# Mutating a minibinder against DndB

The starting design is a 77-residue minibinder with three helices, modelled against DNA sulfur modification protein DndB from Nostocales (possibly a single domain of it).

Target: MLSNALANCLNKFFFECNDTRYISEADVNTLTSSELKRFKDECLLGVSVGLEVLGRLLHFTYDKNRNYFDEAKISQLAQIGWTKNNEIWVNNLIRLDQNPKNPNKPYKLSTGANAVIDGVRRVKDKLGWV

Starting design: MKRKLSKEESDEILKKYLKIIQEIADENGLLPAFAIFIVGISIMDEDGNVIEGLSRDELVEIFIEEMKKFVKSFLNS

Here is the predicted structure of the unmutated complex.
């Protein structure tokens, strides 16, 4: 259903991303609910809007002339820091919650299209992508 | 109906779902880790409790819906 090129791209990204590696390397039989909860609490990629941001950014790694994803750009993307407390996401996807109902979730997530667009632009700017 | 699951109950349900998720990934040529990310968003509630009673068909629907969103994001950038 997905092309082999896209599948290879996603595998490279999730293997190289420090913030997702403990999920990517987990044995299906050993991943616990506590580990999954921690992932969803701490990592932008544990929520739907984070995957939307990733999808949009992977678009800019794709070389349609070669039907190939630029491996150097994928590696850059994997290294930006995908935790919710990363400064990249401040005032676009993430706002600090001054009175959190759960002290382990000190963040409020914005899921609107403008927040996604702003987050994508911040990453492109940080990485020098045009 | 909705009760608080023990850690052991949650882990057991998650293990069942992860086996199904691995099958879904294999059927779609994806590494299991990516299918876990796609489906995992929807199988755990806000408080970290694994959602009970999801059938294989429901897990497939979750995967398809989230995959459509991801593909749309990739294509529409």
């Amino acid at each position: 259903m997905l092309s082999n090129a896209l599948a290879n791209c996603l595998n490279k990204f999730f293997f190289e991303c420090n913030d997702t590696r403990y999920i990517s390397e987990a044995d299906v039989n050993t991943l616990t609910s506590s580990e999954l909860k921690r992932f969803k609490d701490e990592c932008l990629l544990g929520v739907s809007v984070g995957l939307e941001v990733l999808g949009r950014l992977l678009h800019f790694t794709y070389d349609k002339n070669r039907n190939y994803f630029d491996e150097a750009k994928i590696s850059q993307l994997a290294q930006i820091g995908w935790t919710k407390n990363n400064e990249i996401w401040v005032n676009n996807l993430i706002r600090l919650d001054q009175n959190p109902k759960n002290p382990n979730k000190p963040y409020k997530l914005s899921t609107g299209a403008n927040a996604v667009i702003d987050g994508v632009r911040r990453v492109k700017d940080k990485l020098g992508w045009v | 109906m909705k009760r608080k699951l023990s850690k052991e109950e949650s882990d057991e349900i998650l293990k069942k779902y992860l086996k199904i998720i691995q099958e879904i990934a294999d059927e779609n040529g994806l590494l299991p880790a990516f299918a876990i990310f796609i489906v995992g968003i929807s199988i755990m509630d806000e408080d970290g409790n694994v959602i009970e009673g999801l059938s294989r068909d429901e897990l497939v629907e979750i995967f398809i819906e989230e995959m459509k969103k991801f593909v749309k994001s990739f294509l529409n950038s």

The binder's first helix lies along target residues 28 to 33. Its second meets a largely hydrophobic surface including target Phe14, Phe39 and Leu51, and its third runs beside target residues 52 to 62. All structures and effects on binding here come from computer prediction, not measurement.

Each mutant is made from the best design so far, and mutation names always refer to the binder.

## 1. Ser77Asn

Problem: True or false: with Ser77Asn, the binder is predicted to bind less well than the starting design.

Solution: False; predicted binding is about equal. At the binder's C-terminus, serine touches target Arg56 and hydrogen-bonds to its backbone. Asparagine loses both interactions but stays against target His59 and Phe60, so that bond seems dispensable. Serine is kept.

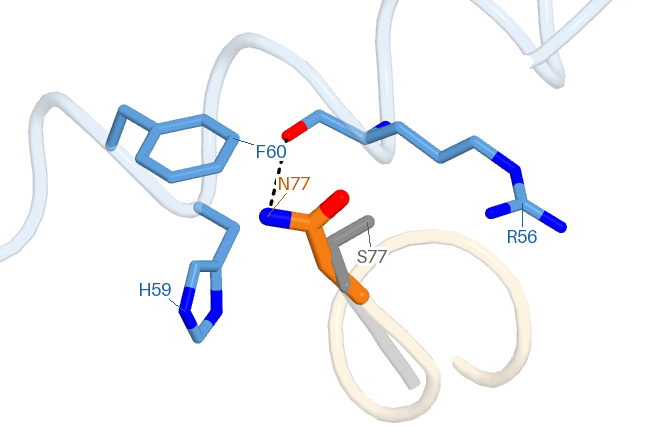
Ser77Asn beside target Arg56, His59 and Phe60, with the old side chain gray, the new one orange and target residues blue. In every panel, a dashed line is a polar contact in that particular model; the text goes by what most predictions agree on, which may be fewer bonds.

## 2. Asp47Phe

Problem: Would Asp47Phe be predicted to bind less well than the best design so far?

Solution: Yes, far weaker binding is predicted, and the mutation is dropped. This loop aspartate only grazes target Lys37 and Lys105. With phenylalanine, the complex cannot be modelled reliably. Losing a negative charge near lysines, or disturbing the loop, may be responsible, but no contacts are available to show it.

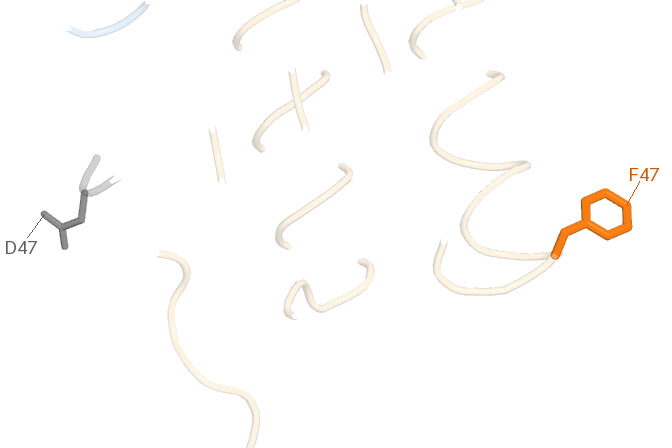
Asp47Phe overlaid on the earlier design's pose, with no target residue near enough to draw.

## 3. Ser10Lys

Problem: Claim: Ser10Lys is a better predicted binder than the best design so far. Agree or disagree?

Solution: Agree, and it is carried forward. Serine in the first helix scarcely reaches target Ser33, whereas the longer lysine rests against it. Binder Leu14 also gains target Leu36, and binder Met44 forms a backbone hydrogen bond to target Lys40. No salt bridge appears, so reach may matter more than charge.

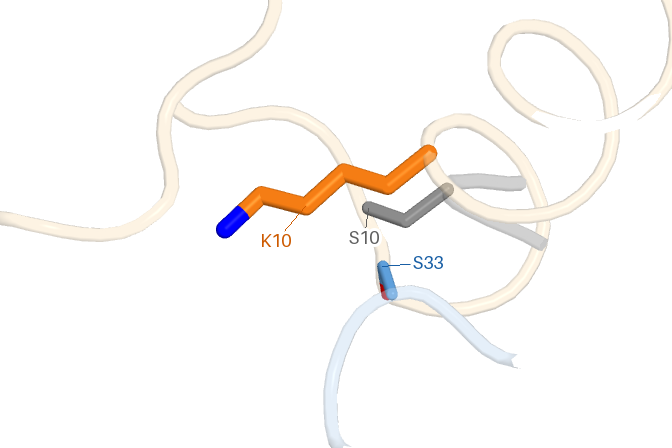
Ser10Lys beside target Ser33.

## 4. Phe37Ile

Problem: How does Phe37Ile compare with the best design so far in predicted affinity?

Solution: It outperforms that design and replaces it. Phenylalanine in the second helix contacts target Phe14, Thr20 and Phe39. Isoleucine retains these and adds target Ile23 and Leu51, suggesting that a compact, branched hydrophobic group fits this pocket better than a ring.

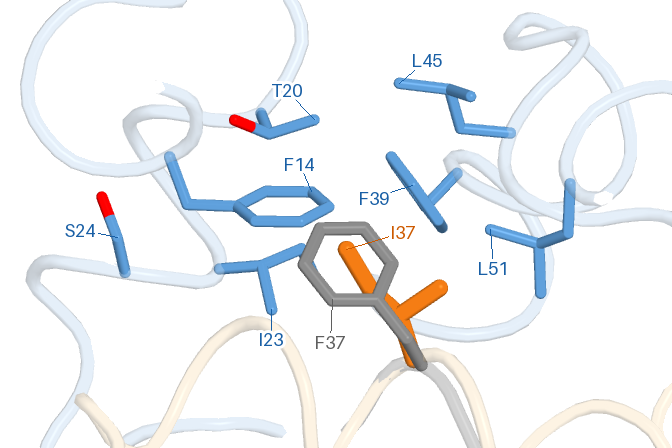
Phe37Ile among target Phe14, Thr20, Ile23, Phe39 and Leu51.

## 5. Leu31Val

Problem: True or false: with Leu31Val, predicted binding falls below that of the best design so far.

Solution: False; it holds level. The shorter loop residue loses target Phe15 but still touches target Asn11 and hydrogen-bonds to it through the backbone, which either side chain permits. Leucine stays.

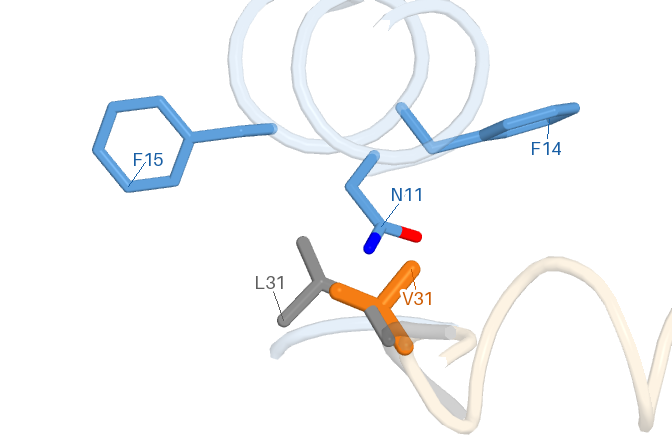
Leu31Val near target Asn11, Phe14 and Phe15.

## 6. Ile37Lys

Problem: Would Ile37Lys be expected to bind less well than the best design so far?

Solution: Yes, much weaker binding is expected. Lysine keeps most of isoleucine's neighbours and hydrogen-bonds to target Ser24, but loses target Leu51. Binder Leu30, Leu31 and Ile36 also lose hydrophobic contacts. Burying a charge in this oily pocket probably costs more than the hydrogen bond repays. Isoleucine remains.

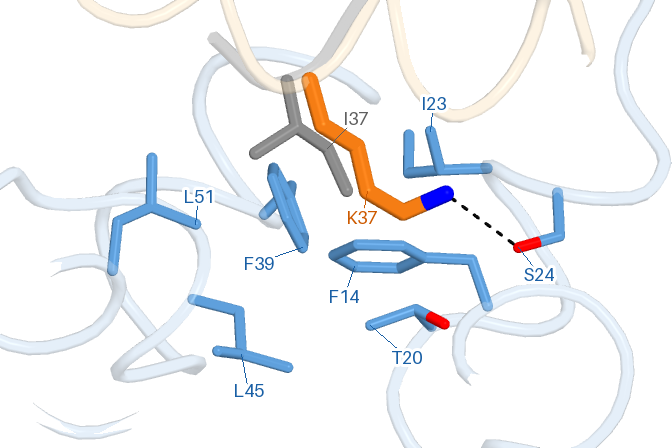
Ile37Lys among target Phe14, Ile23, Ser24, Phe39 and Leu51.

## 7. Phe74Leu

Problem: Claim: Phe74Leu is predicted to bind better than the best design so far. Agree or disagree?

Solution: Disagree; it is about equal. In the third helix, leucine gives up target Tyr62 but preserves contact with target Leu58, His59 and Phe69, along with the backbone hydrogen bond to His59. An aromatic ring appears optional, though phenylalanine is retained.

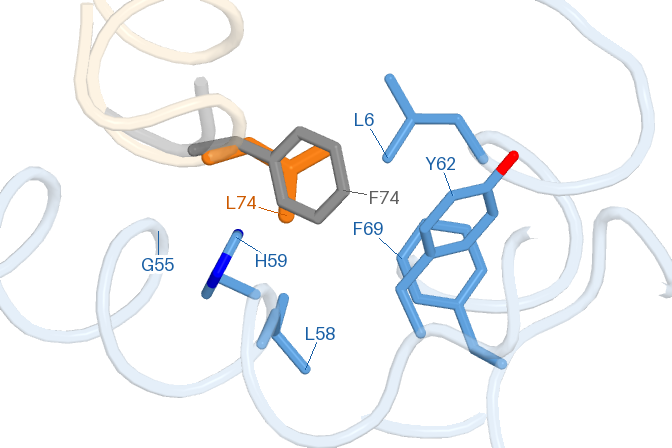
Phe74Leu near target Leu58, His59, Tyr62 and Phe69.

## 8. Asp47Glu

Problem: Where does the predicted affinity of Asp47Glu stand against the best design so far?

Solution: It matches closely, and aspartate stays. Both acids merely brush target Lys37. Given the phenylalanine result, this loop position may need an acidic or polar residue more than any particular contact.

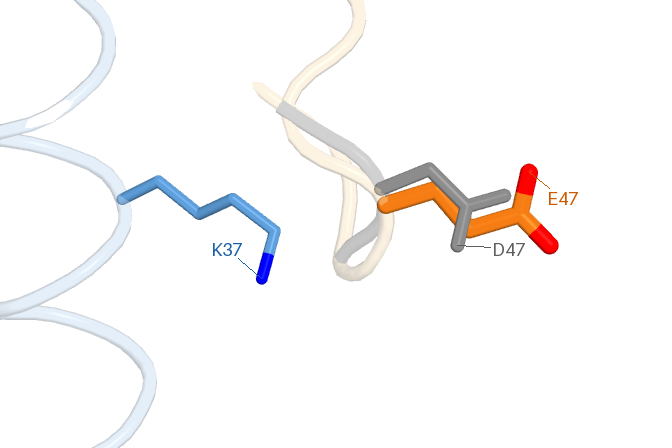
Asp47Glu near target Lys37.

## 9. Gly40Asp

Problem: True or false: with Gly40Asp, the binder is modelled to bind less well than the best design so far.

Solution: False; modelled binding is similar. Glycine in the second helix makes a backbone hydrogen bond to target Lys40. Aspartate instead forms a salt bridge with that lysine and touches target Leu36. The cost of stripping water from the acid may cancel the gain. The mutation is not adopted.

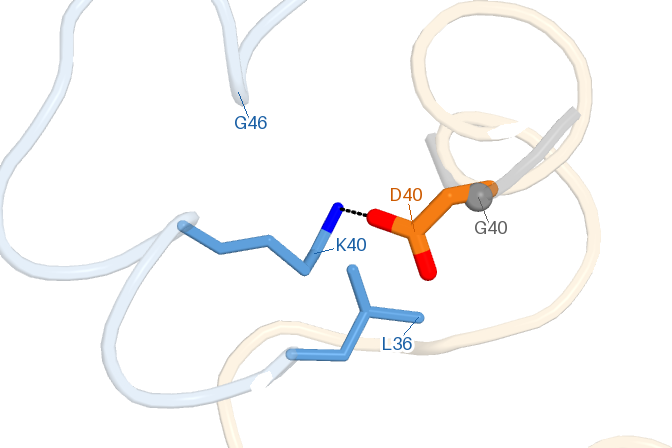
Gly40Asp near target Leu36, Lys40 and Gly46.

## 10. Leu18Ala

Problem: Is weaker binding predicted for Leu18Ala than for the best design so far?

Solution: Yes, weaker binding is predicted. Leucine in the first helix spans target Val28 and Leu31, while alanine reaches only Val28. Binder Ile37 also loses target Leu51. The larger side chain probably helps seat the binder on this hydrophobic patch, and it is kept.

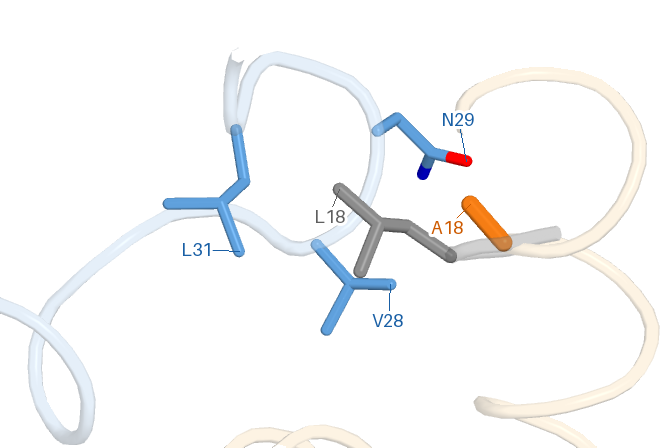
Leu18Ala near target Val28, Asn29 and Leu31.

## 11. Ile13Tyr/Gly40Ala

Problem: Claim: Ile13Tyr/Gly40Ala is a better predicted binder than the best design so far. Agree or disagree?

Solution: Agree; both mutations are carried forward. Position 13, in the first helix, makes no consistent target contact with either residue. Ala40 preserves the backbone hydrogen bond to target Lys40 and nestles against target Leu36, Phe39 and Lys40. A methyl group could fill space without burying a charge, and alanine favors helices, but neither mutation is tested alone, so the credit cannot be assigned.

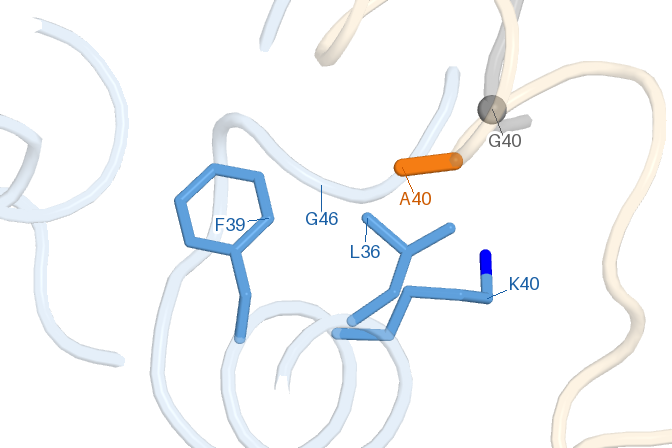
Gly40Ala among target Leu36, Phe39, Lys40 and Gly46.

## 12. Gln22Ser

Problem: How does Gln22Ser compare in computed affinity with the best design so far?

Solution: The two are close. Either first-helix residue only skims target Val28, so shortening the side chain apparently sacrifices little. Glutamine stays.

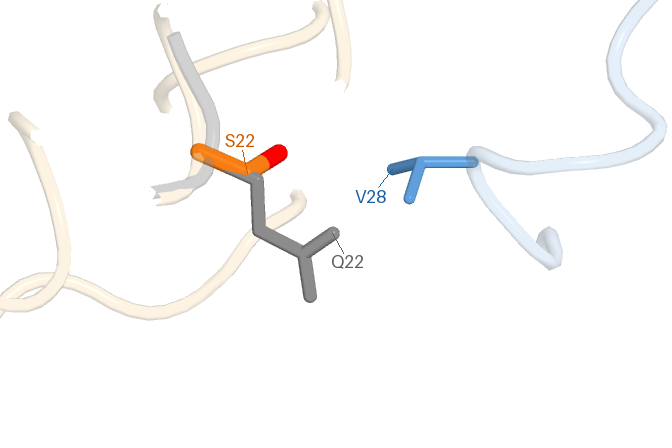
Gln22Ser near target Val28.

## 13. Phe74Leu

Problem: True or false: with Tyr13 and Ala40 now in the binder, Phe74Leu is predicted to bind less well than the best design so far.

Solution: False; the prediction is again about equal. Leucine loses target Tyr62 and picks up target Leu6, while binder Phe70 loses target Leu6 and Leu58. The patch seems to accommodate either hydrophobic residue, and phenylalanine remains.

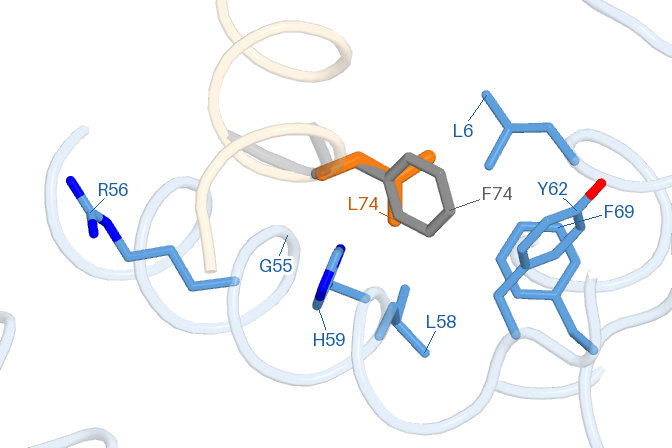
Phe74Leu near target Leu6, Leu58, His59, Tyr62 and Phe69.

## 14. Asp47Glu/Ser77Asn

Problem: Would Asp47Glu/Ser77Asn be expected to bind less well than the best design so far?

Solution: No, comparable binding is expected. Glu47 remains at the fringe, near target Lys37 and Lys105. Asn77 lacks serine's hydrogen bond to target Arg56 but still meets target His59 and Phe60. The pair behaves as each mutation did alone, and neither is kept.

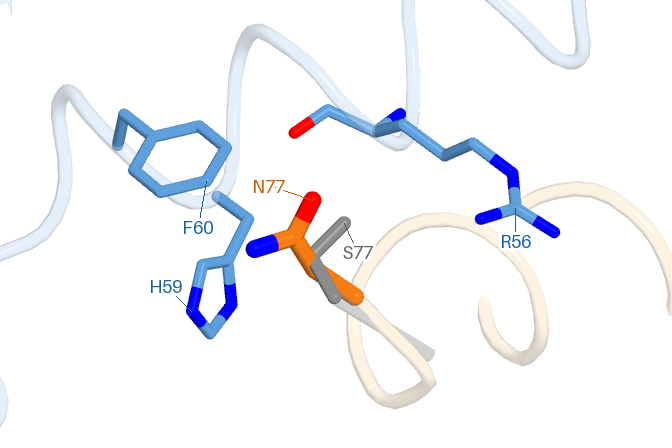
Ser77Asn near target Arg56, His59 and Phe60.

## 15. Gly48Trp/Val71Phe

Problem: Claim: Gly48Trp/Val71Phe improves predicted binding over the best design so far. Agree or disagree?

Solution: Disagree; it is far worse and is discarded. Both original residues make only slight contact. Trp48, in a loop, now leans on target Lys37 and Lys40, and Phe71, in the third helix, on target Leu2 and Leu6. Meanwhile binder Lys10 loses target Ser33, and binder Phe70 loses target Leu58. Crowding or the loss of a flexible glycine may be the cause, but either mutation could be responsible.

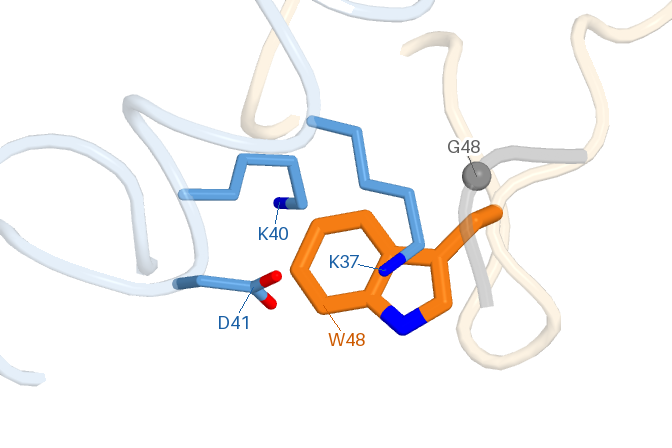
Gly48Trp near target Lys37, Lys40 and Asp41.

## 16. Leu30Thr

Problem: How does the predicted affinity of Leu30Thr measure up to the best design so far?

Solution: It falls short. This loop leucine covers target Leu2, Ala7 and Leu10, whereas threonine retains only Leu2. Binder Gly29 also loses its backbone hydrogen bond to target Asn11. Threonine is probably too short and polar to anchor the loop, so leucine stays.

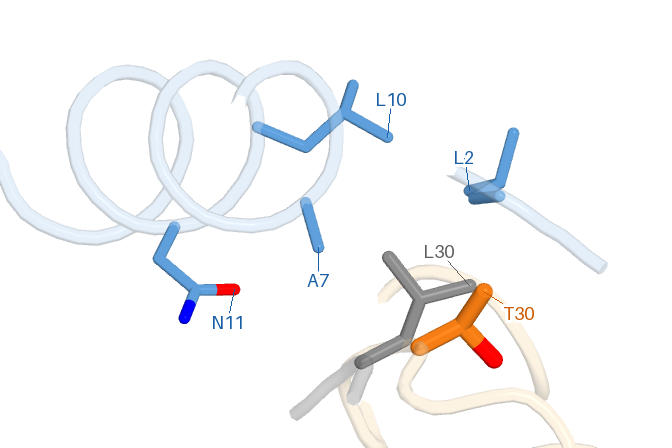
Leu30Thr near target Leu2, Ala7, Leu10 and Asn11.

## 17. Lys19Gln

Problem: True or false: with Lys19Gln, computed binding is weaker than for the best design so far.

Solution: False; it is much the same. This first-helix lysine has no lasting target contact, while glutamine hydrogen-bonds to target Asn29. Such a bond may simply replace bonds to water, yielding little. Lysine is kept.

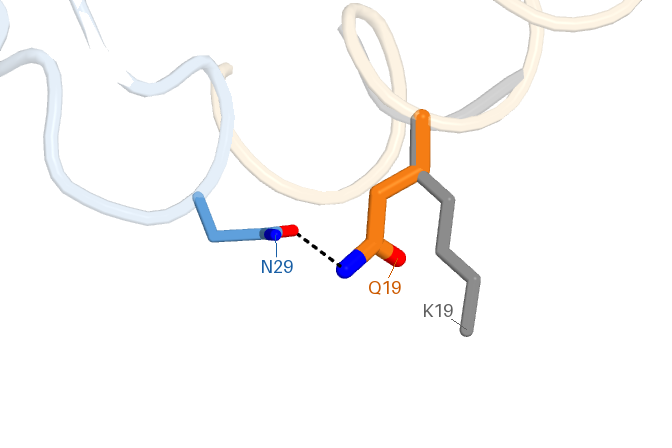
Lys19Gln beside target Asn29.

## 18. Ser77Asn

Problem: Would Ser77Asn alone now be predicted to bind less well than the best design so far?

Solution: No, comparable binding is predicted. This time asparagine keeps the hydrogen bond to the backbone of target Arg56 and also engages its side chain. Results are similar with or without these bonds, suggesting that they count for little at the chain's end. Serine remains.

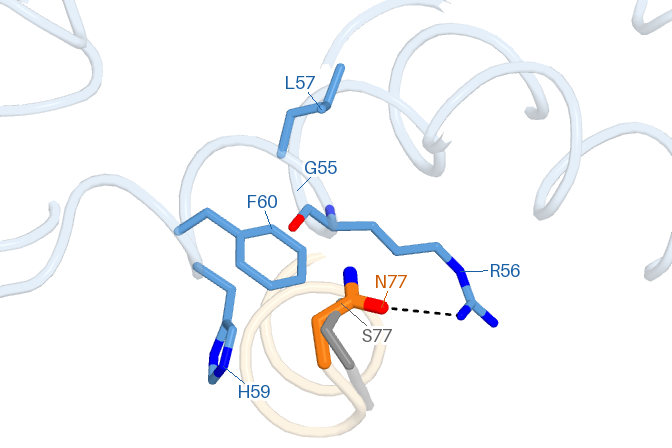
Ser77Asn near target Arg56, His59 and Phe60.

## What the predictions favor

The best design overall is mutant 11, which carries Ser10Lys/Ile13Tyr/Phe37Ile/Gly40Ala. It is predicted to bind far better than the start, with a confidently modelled interface.

Final design: MKRKLSKEEKDEYLKKYLKIIQEIADENGLLPAFAIIIVAISIMDEDGNVIEGLSRDELVEIFIEEMKKFVKSFLNS

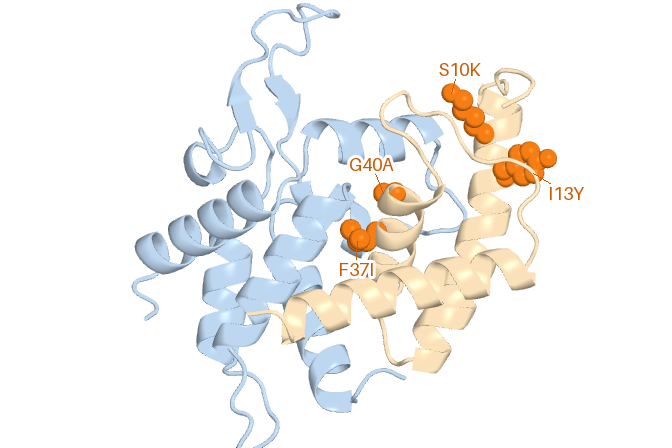
The final complex, with the target pale blue, the binder pale orange and side chains that differ from the start as orange spheres.

The predictions favor well-fitted hydrophobic side chains on the binder. Position 37 does best with isoleucine, facing target Phe14, Ile23 and Phe39. Leucine suits position 18, over target Val28 and Leu31, and position 30, over target Leu2, Ala7 and Leu10. Position 74 accepts phenylalanine or leucine. Lysine at 10 reaches target Ser33, and alanine at 40 is favored together with tyrosine at 13.

Binder Asp11, Phe34, Ile41, Met44 and Phe70 also carry the modelled interface, although no mutant tests them. Positions 19, 22, 31 and 77 tolerate the substitutions tried, and extra polar bonds at 19 or 77 bring no clear gain.

The predictions argue against a charge like lysine's at 37, smaller residues at 18 or 30, an aromatic in place of the acid at 47, and bulky rings at 48 and 71 together.